Interviewer: The site on this bacterial 4Fe-4S ferredoxin-type domain-containing protein is mostly helical, and it mixes small alanines and greasy methionines with glutamines and charged side chains. How does a binder cover the nonpolar patches while satisfying the polar groups around them? Our starting point is a 67-residue minibinder.

Target: MNTTPPAIDYKACMDACQACVIACNTCASACLKESDVQMMAACIAQDLECAQICELAVAAMARQSPHAPDICRLCAQICQACADECSKHSHDHCQTCAAACQQCAMSCNLMGMQSH

Starting binder: SASEEVREIVEEIKRKQRRLKRERGSSRLAREIYQLWRRLYKIIQENPDLVPEVERLLNEMYEALQQ

Predicted starting complex, target first:
Amino acid sequence: MNTTPPAIDYKACMDACQACVIACNTCASACLKESDVQMMAACIAQDLECAQICELAVAAMARQSPHAPDICRLCAQICQACADECSKHSHDHCQTCAAACQQCAMSCNLMGMQSH
Amino acid sequence: SASEEVREIVEEIKRKQRRLKRERGSSRLAREIYQLWRRLYKIIQENPDLVPEVERLLNEMYEALQQ
Repeated sequence: MNTTPPAIDYKACMDACQACVIACNTCASACLKESDVQMMAACIAQDLECAQICELAVAAMARQSPHAPDICRLCAQICQACADECSKHSHDHCQTCAAACQQCAMSCNLMGMQSH
Repeated sequence: SASEEVREIVEEIKRKQRRLKRERGSSRLAREIYQLWRRLYKIIQENPDLVPEVERLLNEMYEALQQ
């Protein structure tokens, strides 16, 4: 019998969060270059916050932190808001970011539900 | 049924993700993928008993996409 709990398999969630970090930072940078940048302000803010929480979630999951499920629950909320905001804009980088964020939100939600 | 719908959504996500790798920069395809993920998320919120099935289906999808 194992003397410690088996490690939680976070691979899919970590991969989704890493893709989300890239997509959100890419999207924020691209938004700053658009002629309609004033309309992009909410998207940029969400991109930056989403990227930051995804970095924290990856680190926590990699360490098997007992706080990783809680961090993932918050990450899911922030990624969902980012996905919904980015989906409003027709730019390719916004739609790509929205898809990555929505996948990440789903993955983090599942990990947050496993904490018990 | 919700279980049948989940299976169909995951298969469609897999198919569209493969297509997106070939058709880089397609905002229409990215939008469709976003809508499928959002629909799946909503189903899970309303049907938490499906979580183990969804996890299994997603793991299978991820392994298939790595090939």

Designer: The binder lays its second and third helices against that surface. Every structure here is a computed model, so read each effect on binding as a prediction, not a measurement. Each mutant is compared with the baseline, the best design up to that point.

Interviewer: How does predicted affinity change with I44K?

Designer: It falls sharply. I44, on the binder's second helix, rests against the target's M106, and with lysine there the complex cannot be modelled reliably. A charged group is probably a poor neighbor for that nonpolar side chain.

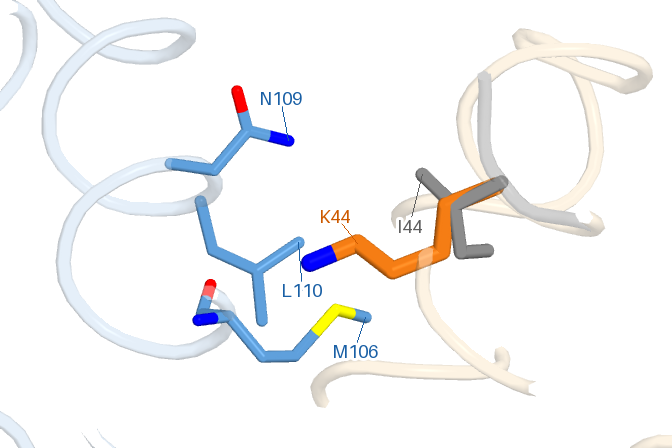
I44K is overlaid on the baseline pose near target M106, N109 and L110, with the old side chain gray, the new one orange and target residues blue. The close-ups each come from a single predicted structure, whose polar contacts are dashed; the text counts only contacts that most of the models share.

Interviewer: Would A30L+Y41W leave binding unaffected?

Designer: No, predicted binding drops steeply. Both positions are on the second helix, where A30 meets the target's Q95 and Y41 lies against its M106 and N109. The mutant has no dependable binding arrangement. Both replacements add bulk, so crowding is plausible, but the pair doesn't tell us which is responsible.

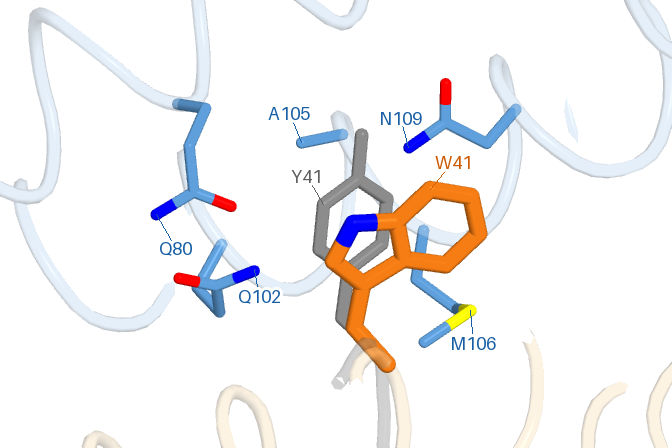
Y41W is shown with target Q102, M106 and N109.

Interviewer: Compared with the baseline, does V54M improve binding?

Designer: No, predicted binding declines. V54, on the third helix, only grazes the target's M106, while methionine reaches both M106 and L110. However, the binder's L40 loses M106, and its Y62 shifts from the target's A12 to D15. The longer side chain may gain its contacts by displacing others.

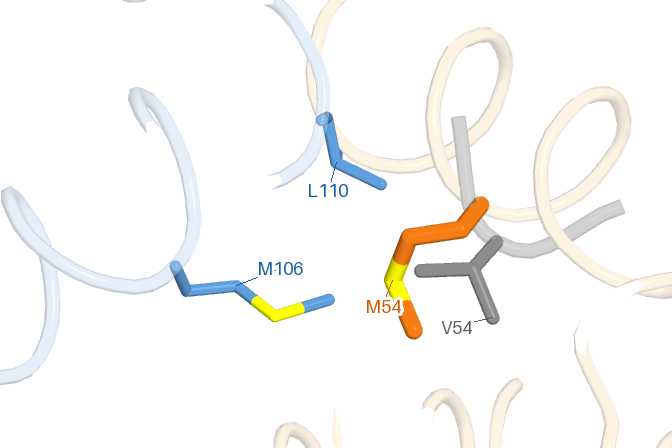
V54M is shown with target M106 and L110.

Interviewer: Should S27G be avoided?

Designer: No, it boosts predicted binding and enters the baseline. On the second helix, S27 hydrogen-bonds to the target's D92 and sits against D92 and Q95. Glycine gives up that packing but still bonds to D92, through its backbone. Removing the side chain may let the helix settle more comfortably.

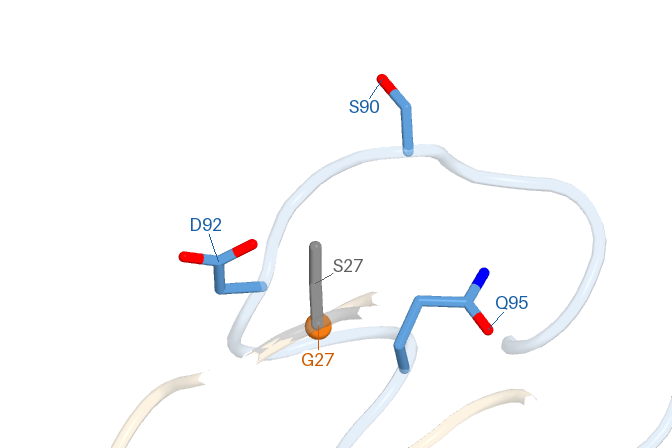
S27G is shown with target D92 and Q95.

Interviewer: What does A30F+L40I do to predicted affinity?

Designer: It falls a long way, and no convincing complex emerges. Phenylalanine puts a large ring where the binder's alanine meets the target's Q95. Isoleucine moves the branch of L40, which touches the target's M106, closer to the backbone. Either could spoil the fit.

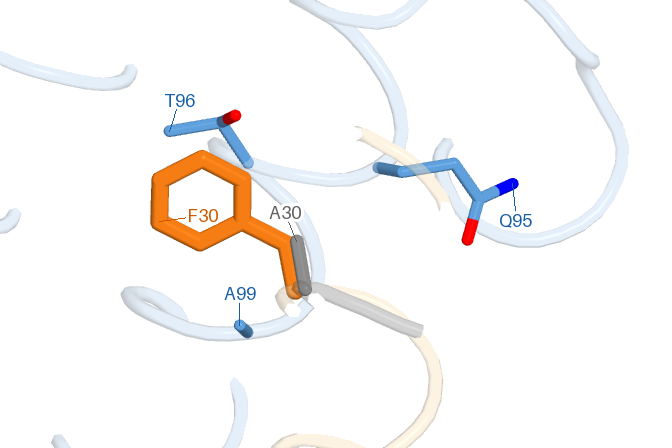
A30F is overlaid on the baseline pose near target Q95, T96 and A99.

Interviewer: Is it true that E11A+L20H makes no difference to binding?

Designer: No, binding is predicted to rise, and both replacements are carried forward. They lie on the first helix, where neither original residue has a lasting contact with the target. A11 has none either, and H20 merely brushes the target's T96. The contacts don't explain the gain, and neither replacement can claim it alone.

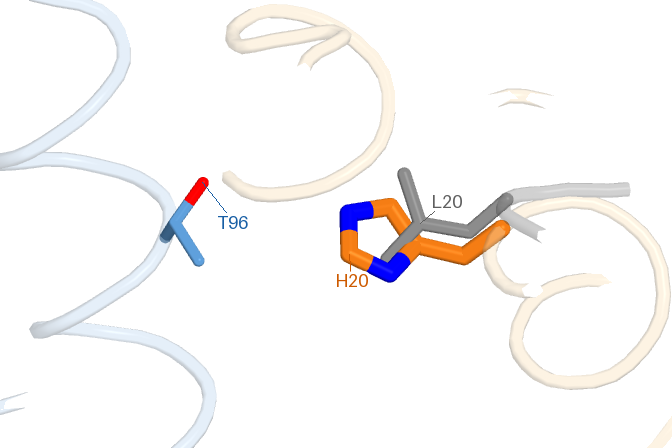
L20H is shown with target T96.

Interviewer: Does R31T bind better than the baseline?

Designer: No, predicted binding declines severely. R31, on the second helix, lies along the target's Q95 and hydrogen-bonds to the backbone of its S87. Threonine forms a hydrogen bond to Q95 but loses both original interactions. Its branched side chain is also less suited to a helix, which may contribute.

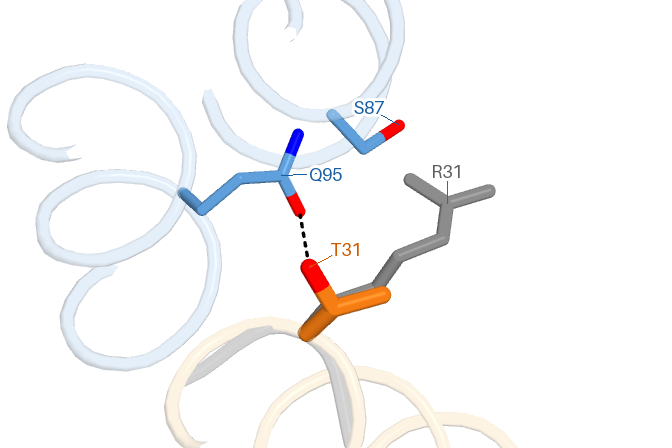
R31T is shown with target S87 and Q95.

Interviewer: Is Y34D one to avoid?

Designer: Yes, predicted binding drops heavily. Y34, in the middle of the second helix, nestles among the target's A83, S87, A98, A99 and Q102 and hydrogen-bonds to its D84. With aspartate, the model finds no trustworthy placement. It probably leaves the ring's space empty while bringing a negative charge toward D84.

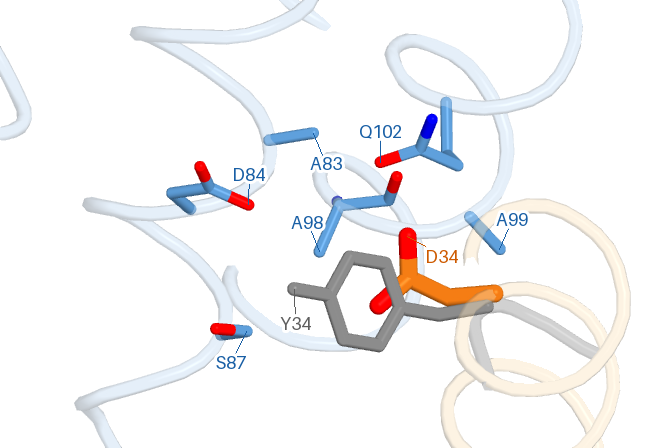
Y34D is overlaid on the baseline pose near target A83, D84, S87, A98, A99 and Q102.

Interviewer: Describe the change in predicted affinity with Y62D.

Designer: It rises, and D62 joins the baseline. By this stage Y62, on the third helix, just rests against the target's A12. Aspartate keeps that contact, touches the target's D15 and forms a salt bridge with its K11. The attraction to K11 seems to outweigh the like charge of D15. The binder's H20 also settles onto the target's T96.

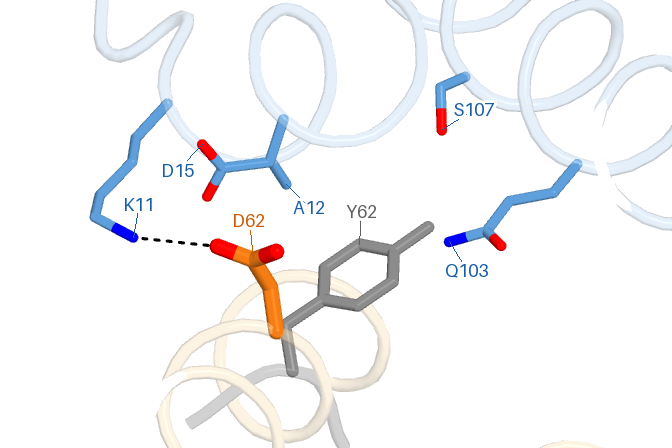
Y62D is shown with target K11, A12 and D15.

Interviewer: Would binding be unaffected by A30E?

Designer: No, it is expected to drop sharply. The binder's A30 now fits against the target's Q95 and T96, and glutamate leaves the binder without a credible placement. This replacement comes alone, so the position itself is sensitive. The space probably suits a methyl group and cannot take a long, charged side chain.

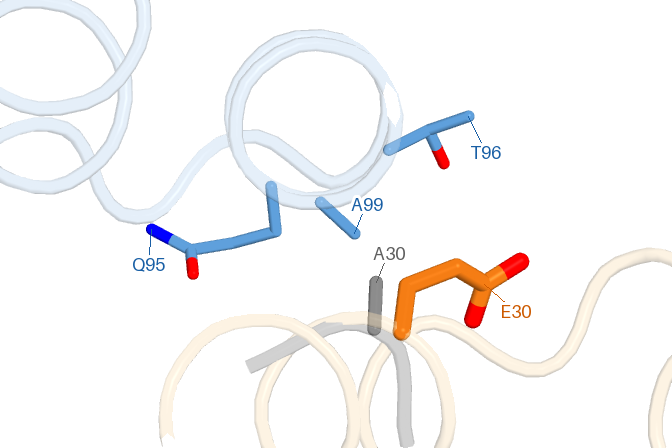
A30E is shown with target Q95, T96 and A99.

Interviewer: Against the baseline, is binding improved by A30V+R38L?

Designer: No, predicted binding is far weaker, and the way the chains meet becomes uncertain. Valine widens the binder's side chain next to the target's Q95 and T96. Leucine cannot make the salt bridge that R38, also on the second helix, forms with the target's D84. Crowding at position 30 would fit the earlier mutants, but this pair doesn't isolate it.

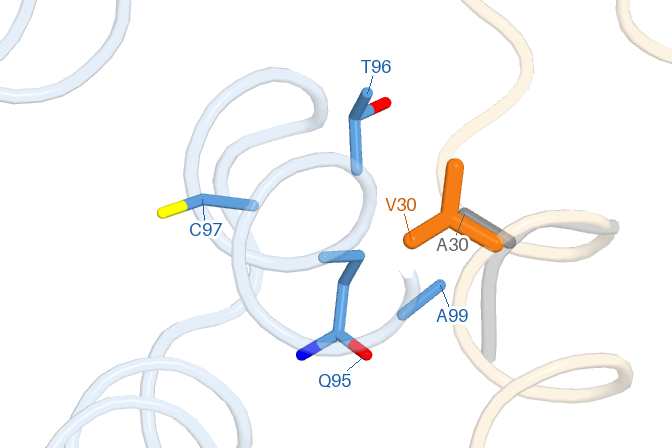
A30V is overlaid on the baseline pose near target Q95, T96 and A99.

Interviewer: Should we steer clear of I44V+V51A?

Designer: No, the pair strengthens predicted binding and becomes part of the baseline. V44 still touches the target's M106, and A51, on the third helix, keeps valine's contact with the target's M113. Smaller nonpolar side chains may fit these methionines more easily, but the partners are unchanged, so the cause and each replacement's share remain open.

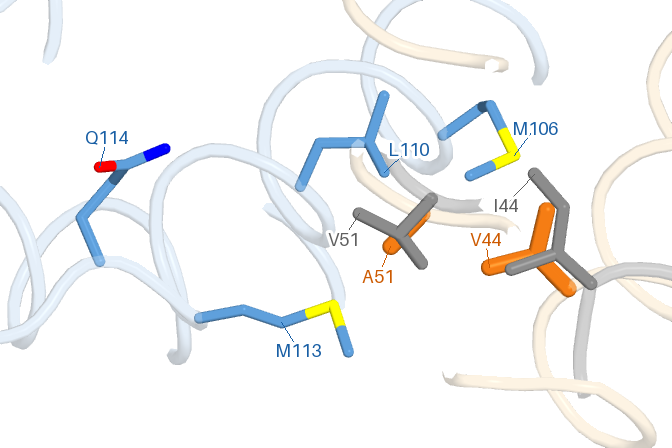
I44V+V51A is shown with target M106, L110 and M113.

Interviewer: Where does predicted affinity go with E55S?

Designer: It holds steady, so the baseline keeps glutamate. E55, on the third helix, lies against the target's M111 and hydrogen-bonds to Q114 in a target loop. Serine loses the bond and only skims the target's L110 and M111. Those glutamate contacts apparently add little, perhaps because water serves such polar groups about as well.

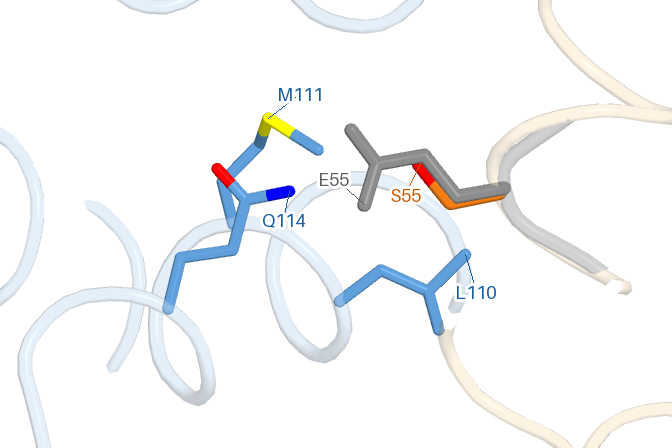
E55S is shown with target L110, M111 and Q114.

Interviewer: Is it true that Y41S leaves binding unaffected?

Designer: Yes, essentially, according to the prediction, and Y41 stays. The ring covers the target's M106 and N109, whereas serine scarcely reaches its Q102 and M106. The binder's Y34 also loses its hydrogen bond to the target's D84, and L40 loses its contact with M106. The contacts don't explain why so much can go at so little cost.

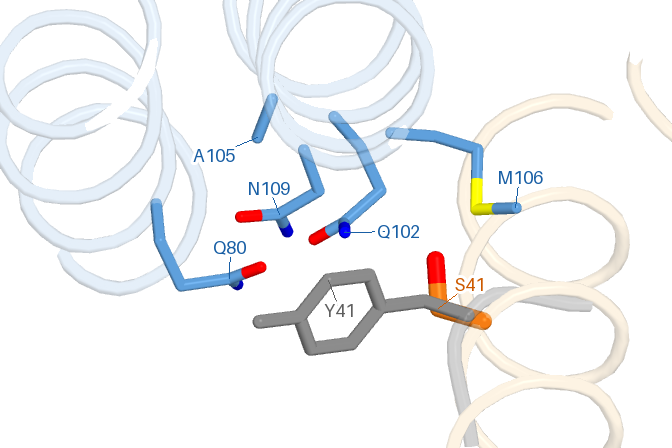
Y41S is shown with target Q102, M106 and N109.

Interviewer: Does N59T improve on the baseline?

Designer: No, predicted binding is on a par, and N59 remains. Both small polar side chains make only glancing contact from the third helix with the target's D9 and A12, so there is probably little to gain or lose.

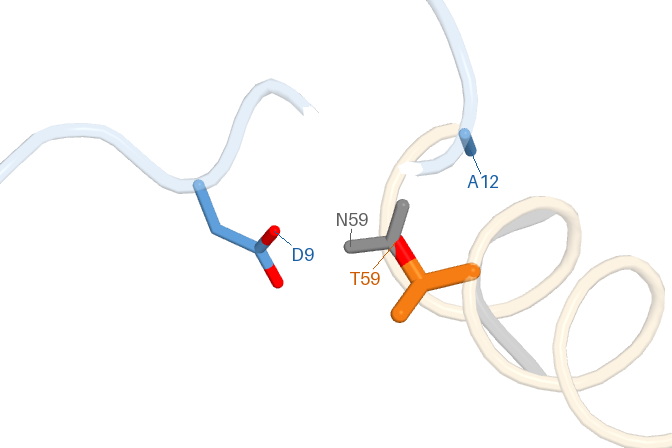
N59T is shown with target D9 and A12.

Interviewer: Should R31S be avoided?

Designer: Not necessarily; it is predicted to be neutral, though the baseline keeps arginine. R31 now hydrogen-bonds to the target's Q95 as well as its S87 backbone. Serine loses S87 but both bonds to Q95 and lies against it. Losing S87 therefore seems insufficient to explain threonine's large drop. Branching or the lost Q95 packing may matter more, although the two mutants have different baselines.

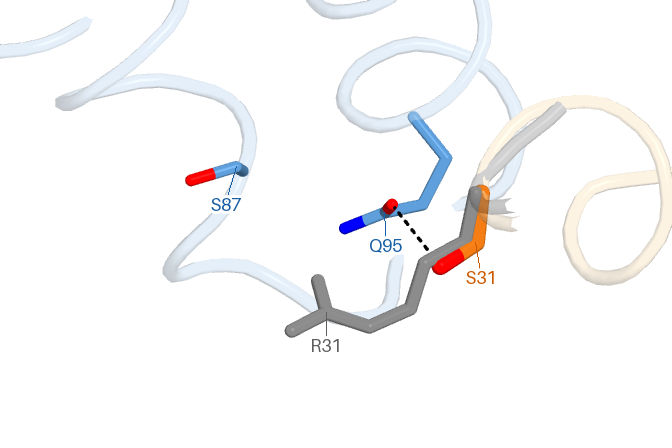
R31S is shown with target S87 and Q95.

Interviewer: How does predicted affinity respond to R38M?

Designer: It stays about level, and the replacement isn't kept. Methionine preserves arginine's contact with the target's Q102 but loses the salt bridge to its D84, and the binder's Y34 stops bonding to D84 too. The salt bridge looks dispensable, which adds to the suspicion on valine in A30V+R38L, though leucine alone is untested.

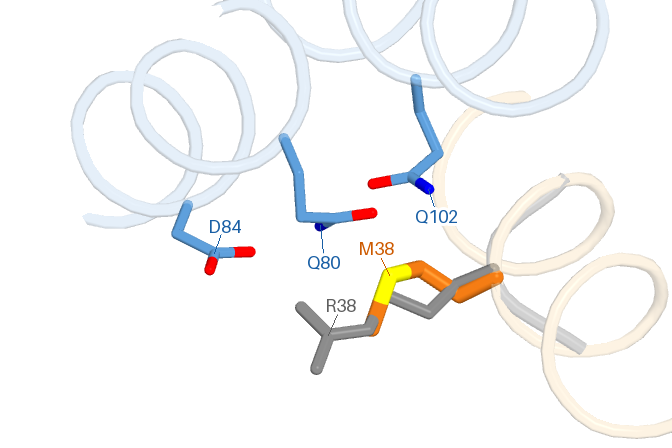
R38M is shown with target D84 and Q102.

Interviewer: Would R38K leave binding as it is?

Designer: Yes, the prediction is essentially unchanged, so R38 stays. Lysine reproduces both the salt bridge to the target's D84 and the contact with its Q102. Arginine, lysine and methionine all offer a long, flexible chain beside Q102, which may matter more than charge.

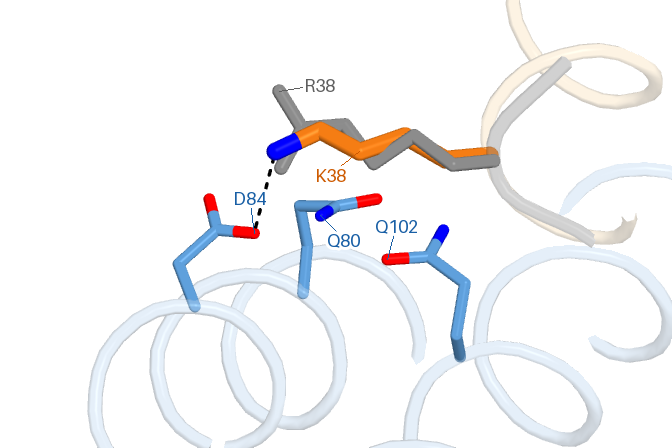
R38K is shown with target D84 and Q102.

Interviewer: Compared with the baseline, is binding better with I33Q?

Designer: No, predicted binding declines. I33, on the second helix, covers the target's A99, which glutamine hardly reaches. The binder's Y41 picks up the target's Q80, but A30 loses T96, R31 loses its hydrogen bond to Q95, and E55 loses M111. A nonpolar contact on A99 may help hold the whole binder in position.

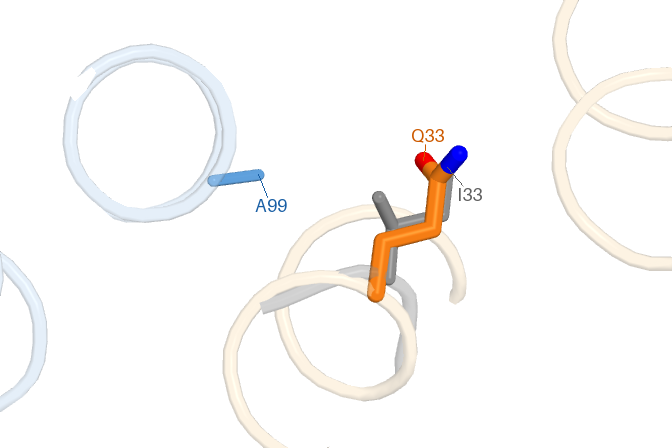
I33Q is shown with target A99.

Interviewer: Which design comes out best overall?

Designer: The one carrying E11A+L20H+S27G+I44V+V51A+Y62D. Its predicted binding is far better than the starting binder's, and its interface is modelled with confidence.

Final binder: SASEEVREIVAEIKRKQRRHKRERGSGRLAREIYQLWRRLYKIVQENPDLAPEVERLLNEMDEALQQ

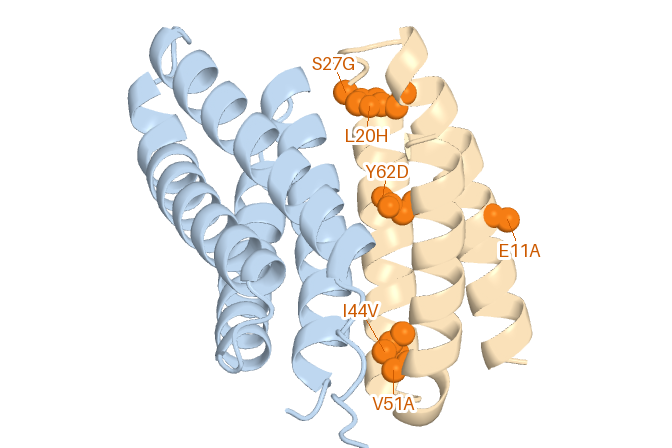
The final complex shows the target in pale blue and the binder in pale orange, with side chains that differ from the start as orange spheres.

Interviewer: What does this target want from a binder?

Designer: The predictions favor a closely fitted second helix. On the binder, that means glycine at 27 with its backbone bonded to the target's D92, alanine at 30 against the target's Q95 and T96, a nonpolar side chain at 33 over its A99, and tyrosine at 34 in the patch around its A83 and A98. The binder's W37 spans the target's Q102, Q103 and M106, though no mutant tests it.

They also favor modest nonpolar residues at binder positions 44 and 51, beside the target's M106 and M113, and aspartate at 62 facing its K11. A11 and H20 help as a pair for unclear reasons. Binder positions 38, 41, 55 and 59 tolerate the single replacements tried, although these are never combined.

The predictions argue against charge at binder positions 30, 34 and 44, threonine at 31, glutamine at 33 and methionine at 54. Extra bulk at 30 is also suspect, since every mutant that enlarges that alanine is predicted to bind far more weakly.